# An antibody Fv against a Nocardioides EthD domain-containing protein

The target is an EthD domain-containing protein from Nocardioides.

Target sequence: MFRLTVQYDVPSDPATFDTQYFSQHVPLCASIPGLQATTFSKPRVVGPGTAPYLVAELDFEDVDSFKAAMASPEMGAVAADADTLPAGRVMFTGQLSDG

Starting Fv, numbered sequentially along each chain: VH: QVQLVQSGAEVKKPGASVKVSCKASGYNLTDYALNWVRQATGQGLEWMGGMLSFVNVTGYAQKFQGRVTMTTNTAISTAYMELSSLRSEDTAVYYCVRDPDYPIRFRPGDWLGPWGQGTLVTVSS VL: QSVLTQPPSASGTPGQRVTISCSGSSSNIGIYAVSWYQQLPGTAPKLLIYSNNRRPSGVPDRFSGSKSGTSASLAIGGLQSEDEADYYCAAHDTSQALNYVFGGGTRLTVL

Predicted starting complex, target first:
């Protein structure tokens, strides 16, 4: 599995962010070609440091599936909608170890 | 297996309220959006509203705004739809259904779209 | 509330391929995935297609979905008598939070 991870900063108004994100943004992900799994969590810090407000994890079969998804108009719409969300974000990818 | 089991049929008078329950089994109620949909006899499907318990987000169809309330009790894996100020036009079968394109935790091979068996609500004077 | 348009009826003979159209707009099918439901008389609907073209486990592969622009299509190949049912398309819509709109339904008759 190849994972896209998106971490969102703490929004100034969490209730407004949650409503927009979960009612408008998340359903757009259903159209992403090659998407195999999604997971969303509101993490809490363990020990010193800070945690993001929300983490989204989108899994693809392999890096080629991810690259095809990134080229799709569906992912373009997801990215454009993400730019309207009232929180900053950071995104990164990685190959998941199967052990 | 994933199942949605609803409460039994109800007969109500105009002006009353009805509260229909929907018990989920075989999955975590908070992992997916749950919709309420009704169907009058011989008519199509009409979306009433949806709820995502993970973050307490709800949406109601404009037609029902102010008359409908959707809640959950996650401890007993049960969702509720309450419709107030009933009128004869509200006579319908009411369904709960898991949203097939709104997984908080989507996995390949999960059964994604169970419907409850339906609850007939009859509003008559 | 729904703006998804389906033909009210369709028909075919056993073994034929039938398609059912669903026409929407840029606020729903244009940006959101389409699902399809089958409703046999006197029963709750069941999911046939989700995410435009995916089949849940247990749905035969003679059912397929597609989407182009603001329109979607359900195709039923190798038509069988048990396919006689009402069929509904559905999609999310931007007009309200969590909004999920249905088409008006298509009654399929198998001759």

All structures and binding changes described here are computer predictions, not laboratory measurements.

## 1. Heavy F54L

Swapping heavy F54 in CDR-H2 for leucine lowers predicted affinity. The phenylalanine lies against target F22 and F40, whereas leucine keeps no lasting contact, although heavy P103 picks up target V26. This aromatic patch probably needs the reach and flat face of a ring. The starting design remains the best so far.

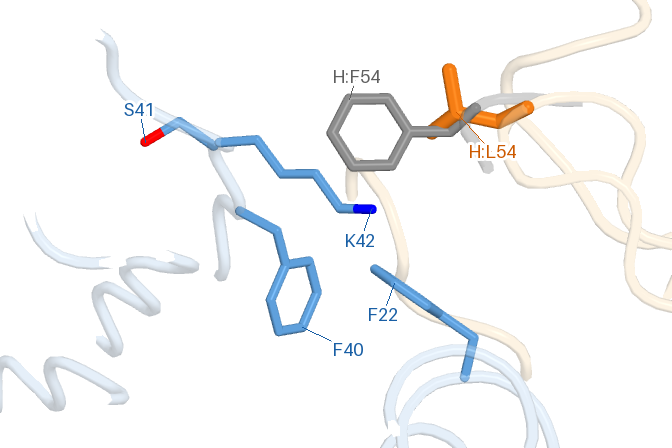
Heavy F54L beside target F22, F40, S41 and K42, with the old side chain in gray, the new one in orange and target residues in blue. In every panel, a dashed line is a polar contact in that particular model; the text goes by what most predictions agree on, which may be fewer bonds.

## 2. Heavy V57L

Heavy V57L, also in CDR-H2, gives a better predicted binder. Valine touches target D18 and T19 on a helix, while leucine rests on T19 alone, and light L98 loses its packing against target S23. The contacts do not explain the gain, though the longer nonpolar side chain may fit T19 more snugly. The swap is carried forward.

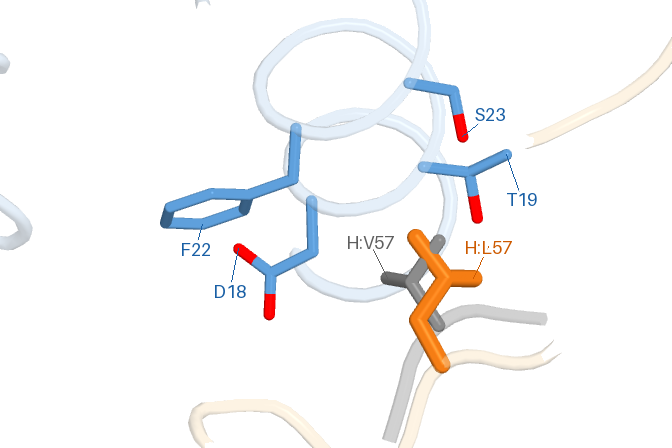
Heavy V57L with target D18, T19, F22 and S23.

## 3. Light I31R

With light I31R in CDR-L1, predicted affinity is essentially unchanged. Arginine packs against target L28, as isoleucine does, and adds a salt bridge to target D81. Pairing charges means stripping water from both, which may cancel the benefit. The swap is not adopted here.

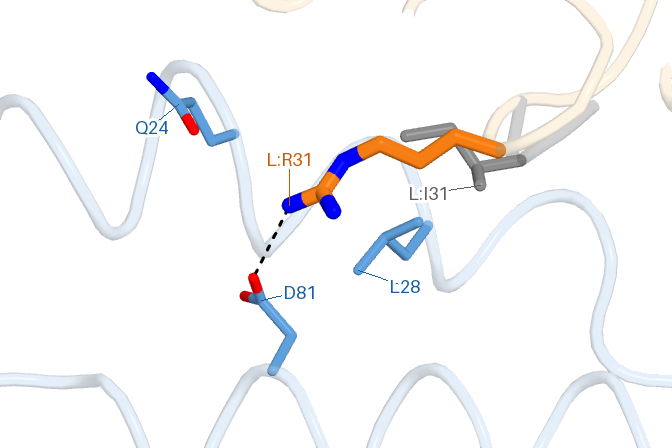
Light I31R with target Q24, L28 and D81.

## 4. Heavy D101I/I104V/R107I

The CDR-H3 candidate heavy D101I/I104V/R107I is disfavored by the calculation. Heavy I101 extends the aspartate's contact with target A30 to P27. Heavy V104, however, gives up packing on target F22 and F40 and a backbone hydrogen bond with F40, bonding through its backbone to T38 instead. Heavy R107 only grazes target Q36 and A37, and isoleucine there makes no stable contact.

Light L98 gains a hydrogen bond to target S23, while light I31 leaves L28. The lost aromatic packing is a plausible cause, but the swaps cannot be judged separately, and none is kept.

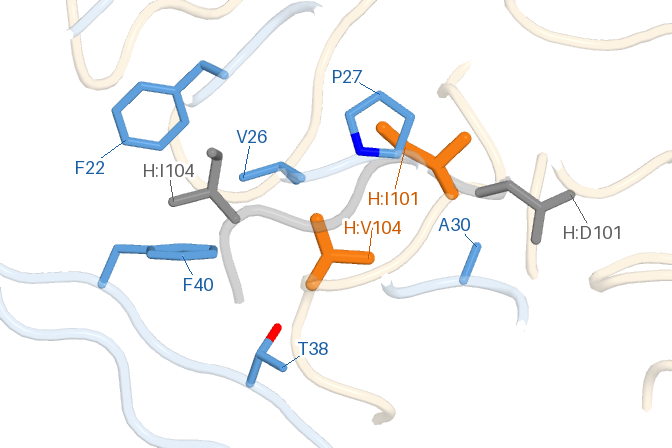
Heavy I104V and D101I with target F22, V26, P27, A30, T38 and F40.

## 5. Heavy I104L/light I31R/light Q96G

Heavy I104L/light I31R/light Q96G is predicted to bind more tightly. Heavy L104 preserves the packing on target F22 and F40, though not the backbone bond with F40. Light R31 again meets target L28 and pairs with D81. In CDR-L3, light Q96 has no persistent contact, and the glycine replacing it just brushes target Q24.

Target Q24 also gains a hydrogen bond from light Y32 and packing from light T94, perhaps because glycine lets the loop settle closer. Light I31R was neutral alone, but no single swap can be credited. All three enter the best design so far.

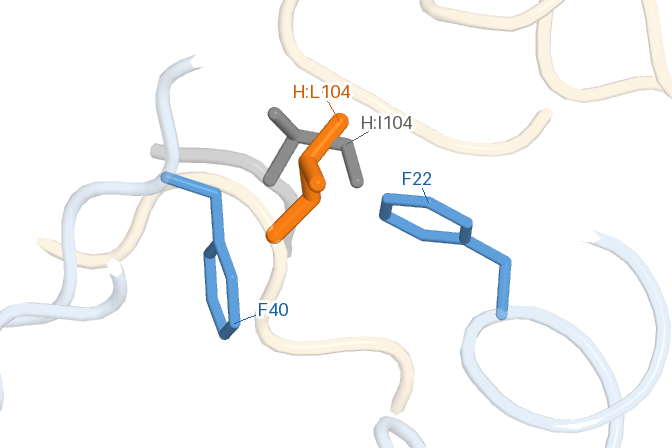
Heavy I104L with target F22 and F40.

## 6. Heavy A33L

The calculation favors heavy A33L in CDR-H1. Neither alanine nor leucine holds a contact with the target, so the effect is presumably indirect, with the larger side chain perhaps bracing neighboring loops. In CDR-H2, heavy V55 gains packing on target K42 while heavy L57 loses a contact with F22. This candidate becomes the best design so far.

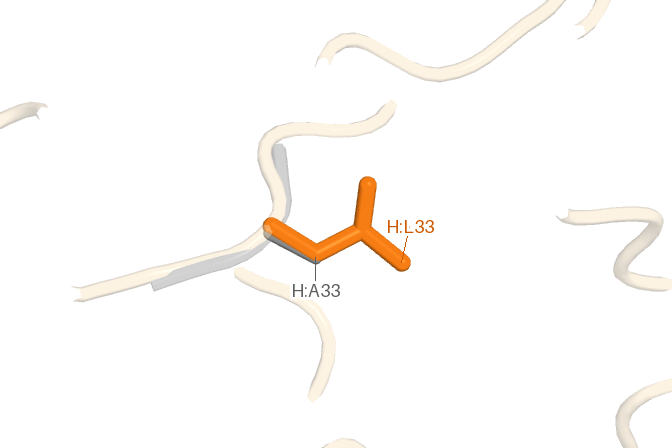
Heavy A33L, with no target residue close enough to be drawn.

## 7. Heavy F54I

Heavy F54I makes a poorer predicted binder. Phenylalanine now covers target F22, F40 and S41, and isoleucine holds none of them. Heavy V55 also leaves target K42, heavy D101 leaves A30, and heavy F106 loses a backbone hydrogen bond to T38. Together with the leucine result, this suggests that hydrophobicity alone cannot replace the ring. Heavy F54 stays.

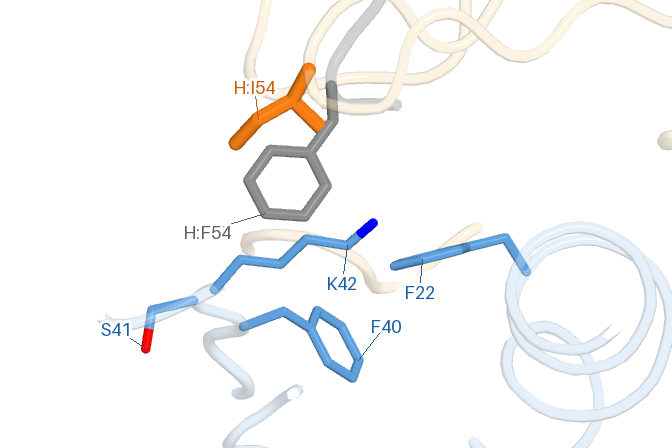
Heavy F54I with target F22, F40, S41 and K42.

## 8. Heavy P103A/heavy L104H/light L98N

Predicted affinity is far lower for heavy P103A/heavy L104H/light L98N. The candidate cannot be placed reliably on the target, so its contacts are unknown. In the best design so far, heavy P103 packs on target V26, C29 and A30 and bonds through its backbone to T38. Heavy L104 sits against target F22 and F40, and light L98 both packs on and hydrogen-bonds to S23.

Removing a rigid proline while making two nonpolar side chains polar plausibly disturbs both loop shape and packing. The share of each swap is unresolved, and all are dropped.

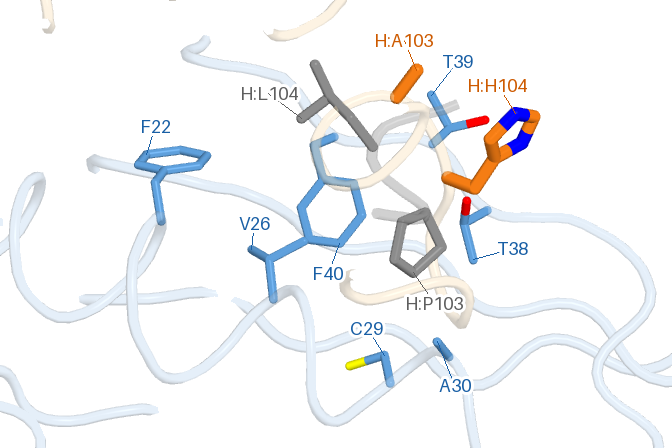
Heavy P103A and L104H, laid onto the earlier design's pose, with target F22, V26, C29, A30, T38, T39 and F40.

## 9. Heavy L104V

On its own, heavy L104V is predicted to bind more weakly. Valine still touches target F40 but no longer F22. Hydrogen bonds from heavy F106 and R107 to target T38 disappear, as does the contact of heavy V55 with K42. Leucine and isoleucine both span the two target rings, so valine is probably too short. Leucine is retained.

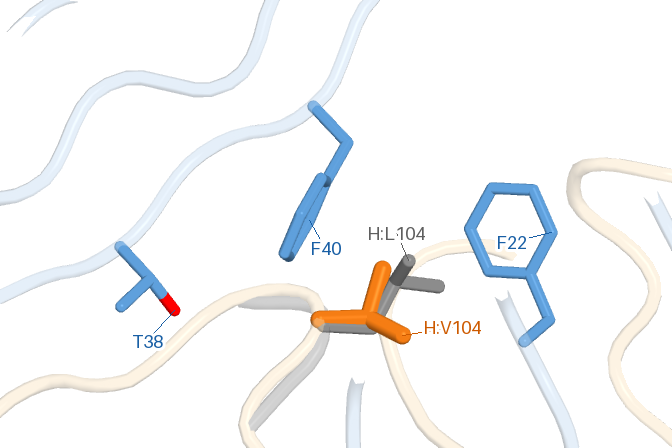
Heavy L104V with target F22, T38 and F40.

## 10. Heavy P108S

Heavy P108S in CDR-H3 leaves predicted affinity about level. Both residues pack on target Q36, and serine adds a backbone-to-backbone hydrogen bond with it. Unlike proline, serine has an amide hydrogen to donate, but its greater flexibility may offset the new bond. The best design so far keeps proline.

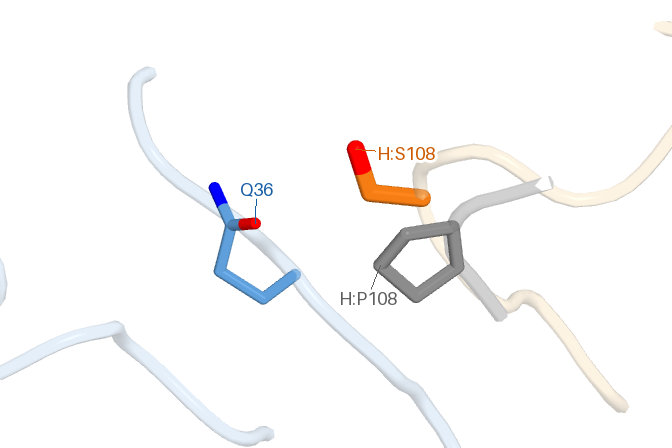
Heavy P108S with target Q36.

## 11. Light Y32W

The calculation disfavors light Y32W in CDR-L1. Tryptophan preserves the packing on target Q24, P27 and L28 and the hydrogen bond to the Q24 backbone, but lacks tyrosine's other bond to Q24. Light T94 loses target Q24, light L98 its bond to S23, and heavy V55 its contact with K42, while light R54 gains a bond to the L35 backbone. Tyrosine's smaller ring and hydroxyl seem better matched to this partly polar site, and it stays.

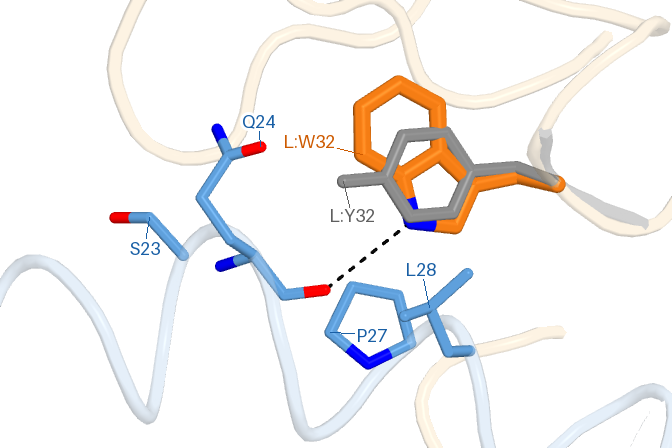
Light Y32W with target S23, Q24, P27 and L28.

## 12. Light R31N

Light R31N lowers predicted affinity. The salt bridge to target D81 is gone, and asparagine only skims L28. Light Y32 also loses a hydrogen bond to target Q24, heavy R107 loses one to T39, and heavy D101 leaves A30. Since isoleucine and arginine performed alike earlier, the position may need either nonpolar packing or a charge pair, and asparagine offers little of either. Arginine remains.

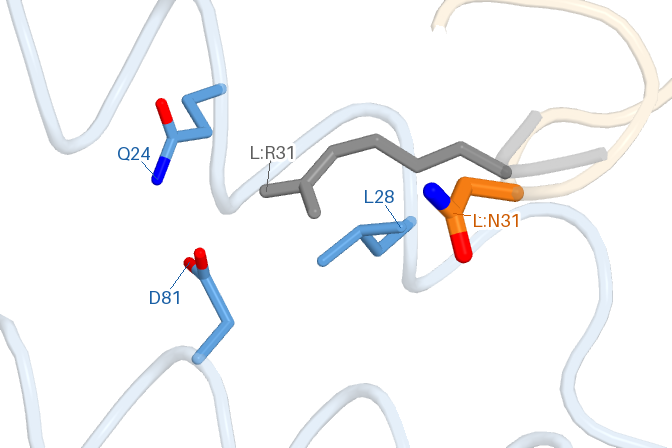
Light R31N with target Q24, L28 and D81.

## 13. Heavy D101L

Heavy D101L yields a poorer predicted binder. Leucine packs on target A30 just as aspartate does, so the direct contact does not account for the result. Nearby, heavy L104 gains packing on target L35 and backbone bonds with T38, but heavy P103 loses V26 and C29, and heavy V55 loses K42. CDR-H3 appears to shift away from the helix, and the swap is set aside.

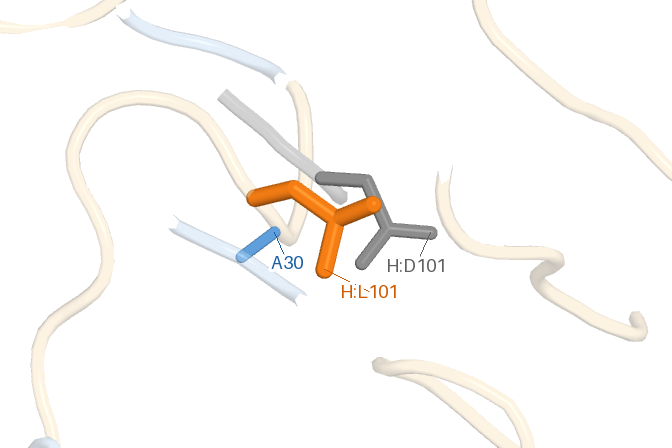
Heavy D101L with target A30.

## 14. Heavy L57D

With heavy L57D, the Fv is predicted to bind more weakly. Leucine's packing on target T19 gives way to a marginal contact with S23. Heavy V55 loses target K42, while light R54 gains a hydrogen bond to the L35 backbone. Aspartate offers little nonpolar surface and may be repelled by target D18. Leucine is kept.

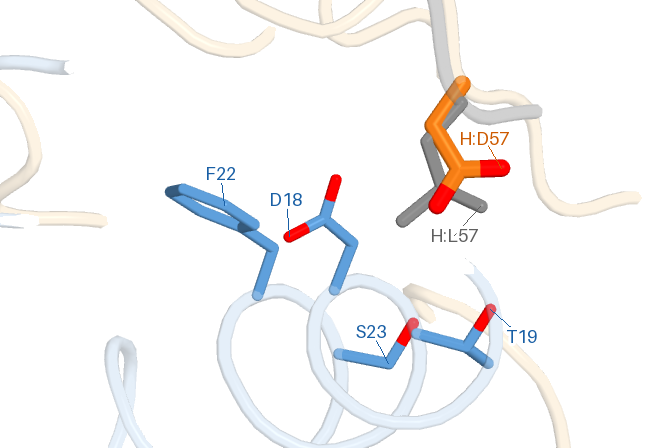
Heavy L57D with target D18, T19, F22 and S23.

## 15. Heavy D101R

Heavy D101R is disfavored by the calculation. Arginine scarcely meets target A30, where aspartate packs. As with leucine at this position, heavy P103 loses target V26 and C29, and heavy V55 loses K42. That shared pattern suggests that the compact aspartate supports the shape of CDR-H3 in a way larger residues do not. Heavy D101 stays.

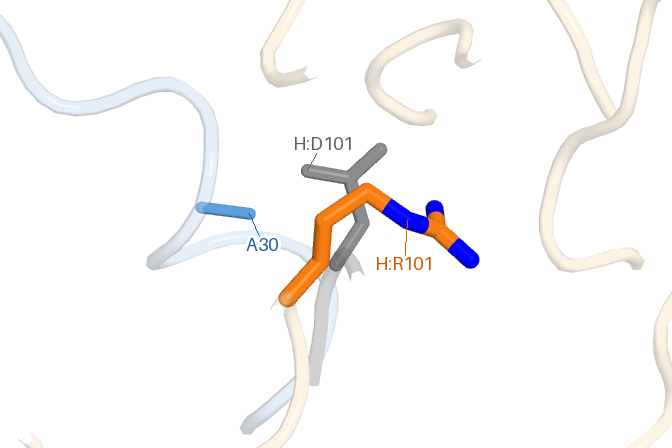
Heavy D101R with target A30.

## 16. Heavy Y102P

Heavy Y102P is a far poorer predicted binder. Tyrosine lies along target F22, V26 and P27 and hydrogen-bonds to the F22 backbone, whereas proline merely brushes T38. Heavy P103 also loses target V26 and C29, and heavy V55 loses K42. Proline removes both ring packing and the hydroxyl, and probably distorts the loop as well. The swap is discarded.

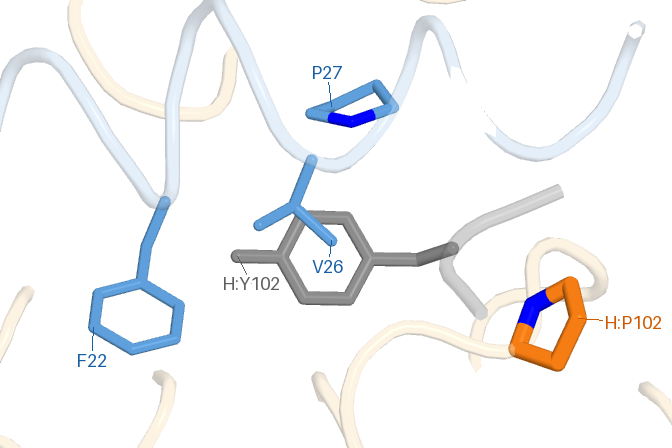
Heavy Y102P with target F22, V26 and P27.

## The final design

The best design overall is candidate 6, carrying heavy A33L/V57L/I104L and light I31R/Q96G. Its predicted affinity is far higher than that of the starting Fv, and its interface is modelled with confidence.

Final sequence: VH: QVQLVQSGAEVKKPGASVKVSCKASGYNLTDYLLNWVRQATGQGLEWMGGMLSFVNLTGYAQKFQGRVTMTTNTAISTAYMELSSLRSEDTAVYYCVRDPDYPLRFRPGDWLGPWGQGTLVTVSS VL: QSVLTQPPSASGTPGQRVTISCSGSSSNIGRYAVSWYQQLPGTAPKLLIYSNNRRPSGVPDRFSGSKSGTSASLAIGGLQSEDEADYYCAAHDTSGALNYVFGGGTRLTVL

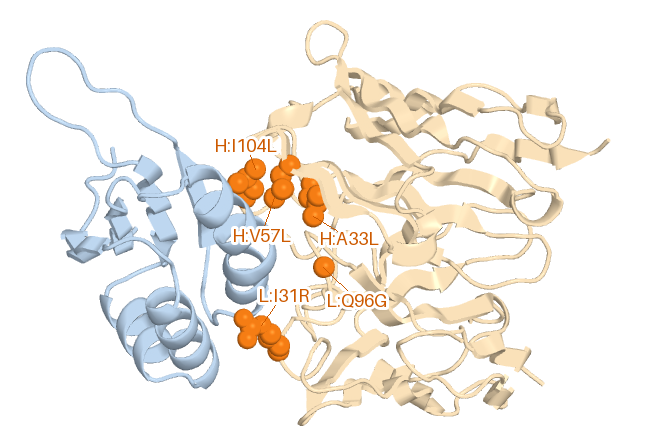
The whole final complex, with the target in pale blue, the binder in pale orange and side chains that differ from the start as orange spheres.

## What this target wants from a binder

The predictions favor close packing around target F22 and F40, with an aromatic ring at heavy 54 and a side chain as long as leucine at heavy 104. Along the target helix, they favor tyrosines that both pack and hydrogen-bond, at heavy 102 and light 32. Heavy P103 links that helix to the strand at target T38, where heavy F106 and R107 also form hydrogen bonds.

At the edges, the calculation prefers leucine at heavy 57 against target T19, and arginine over asparagine at light 31 near target D81. Away from the target, it prefers leucine to alanine at heavy 33. Light G96 is supported only as part of a combination.

The predictions argue against aliphatic replacements for heavy F54, valine at heavy 104, proline at heavy 102, larger residues at heavy 101, aspartate at heavy 57 and tryptophan at light 32. An added salt bridge or hydrogen bond does not by itself assure higher predicted affinity.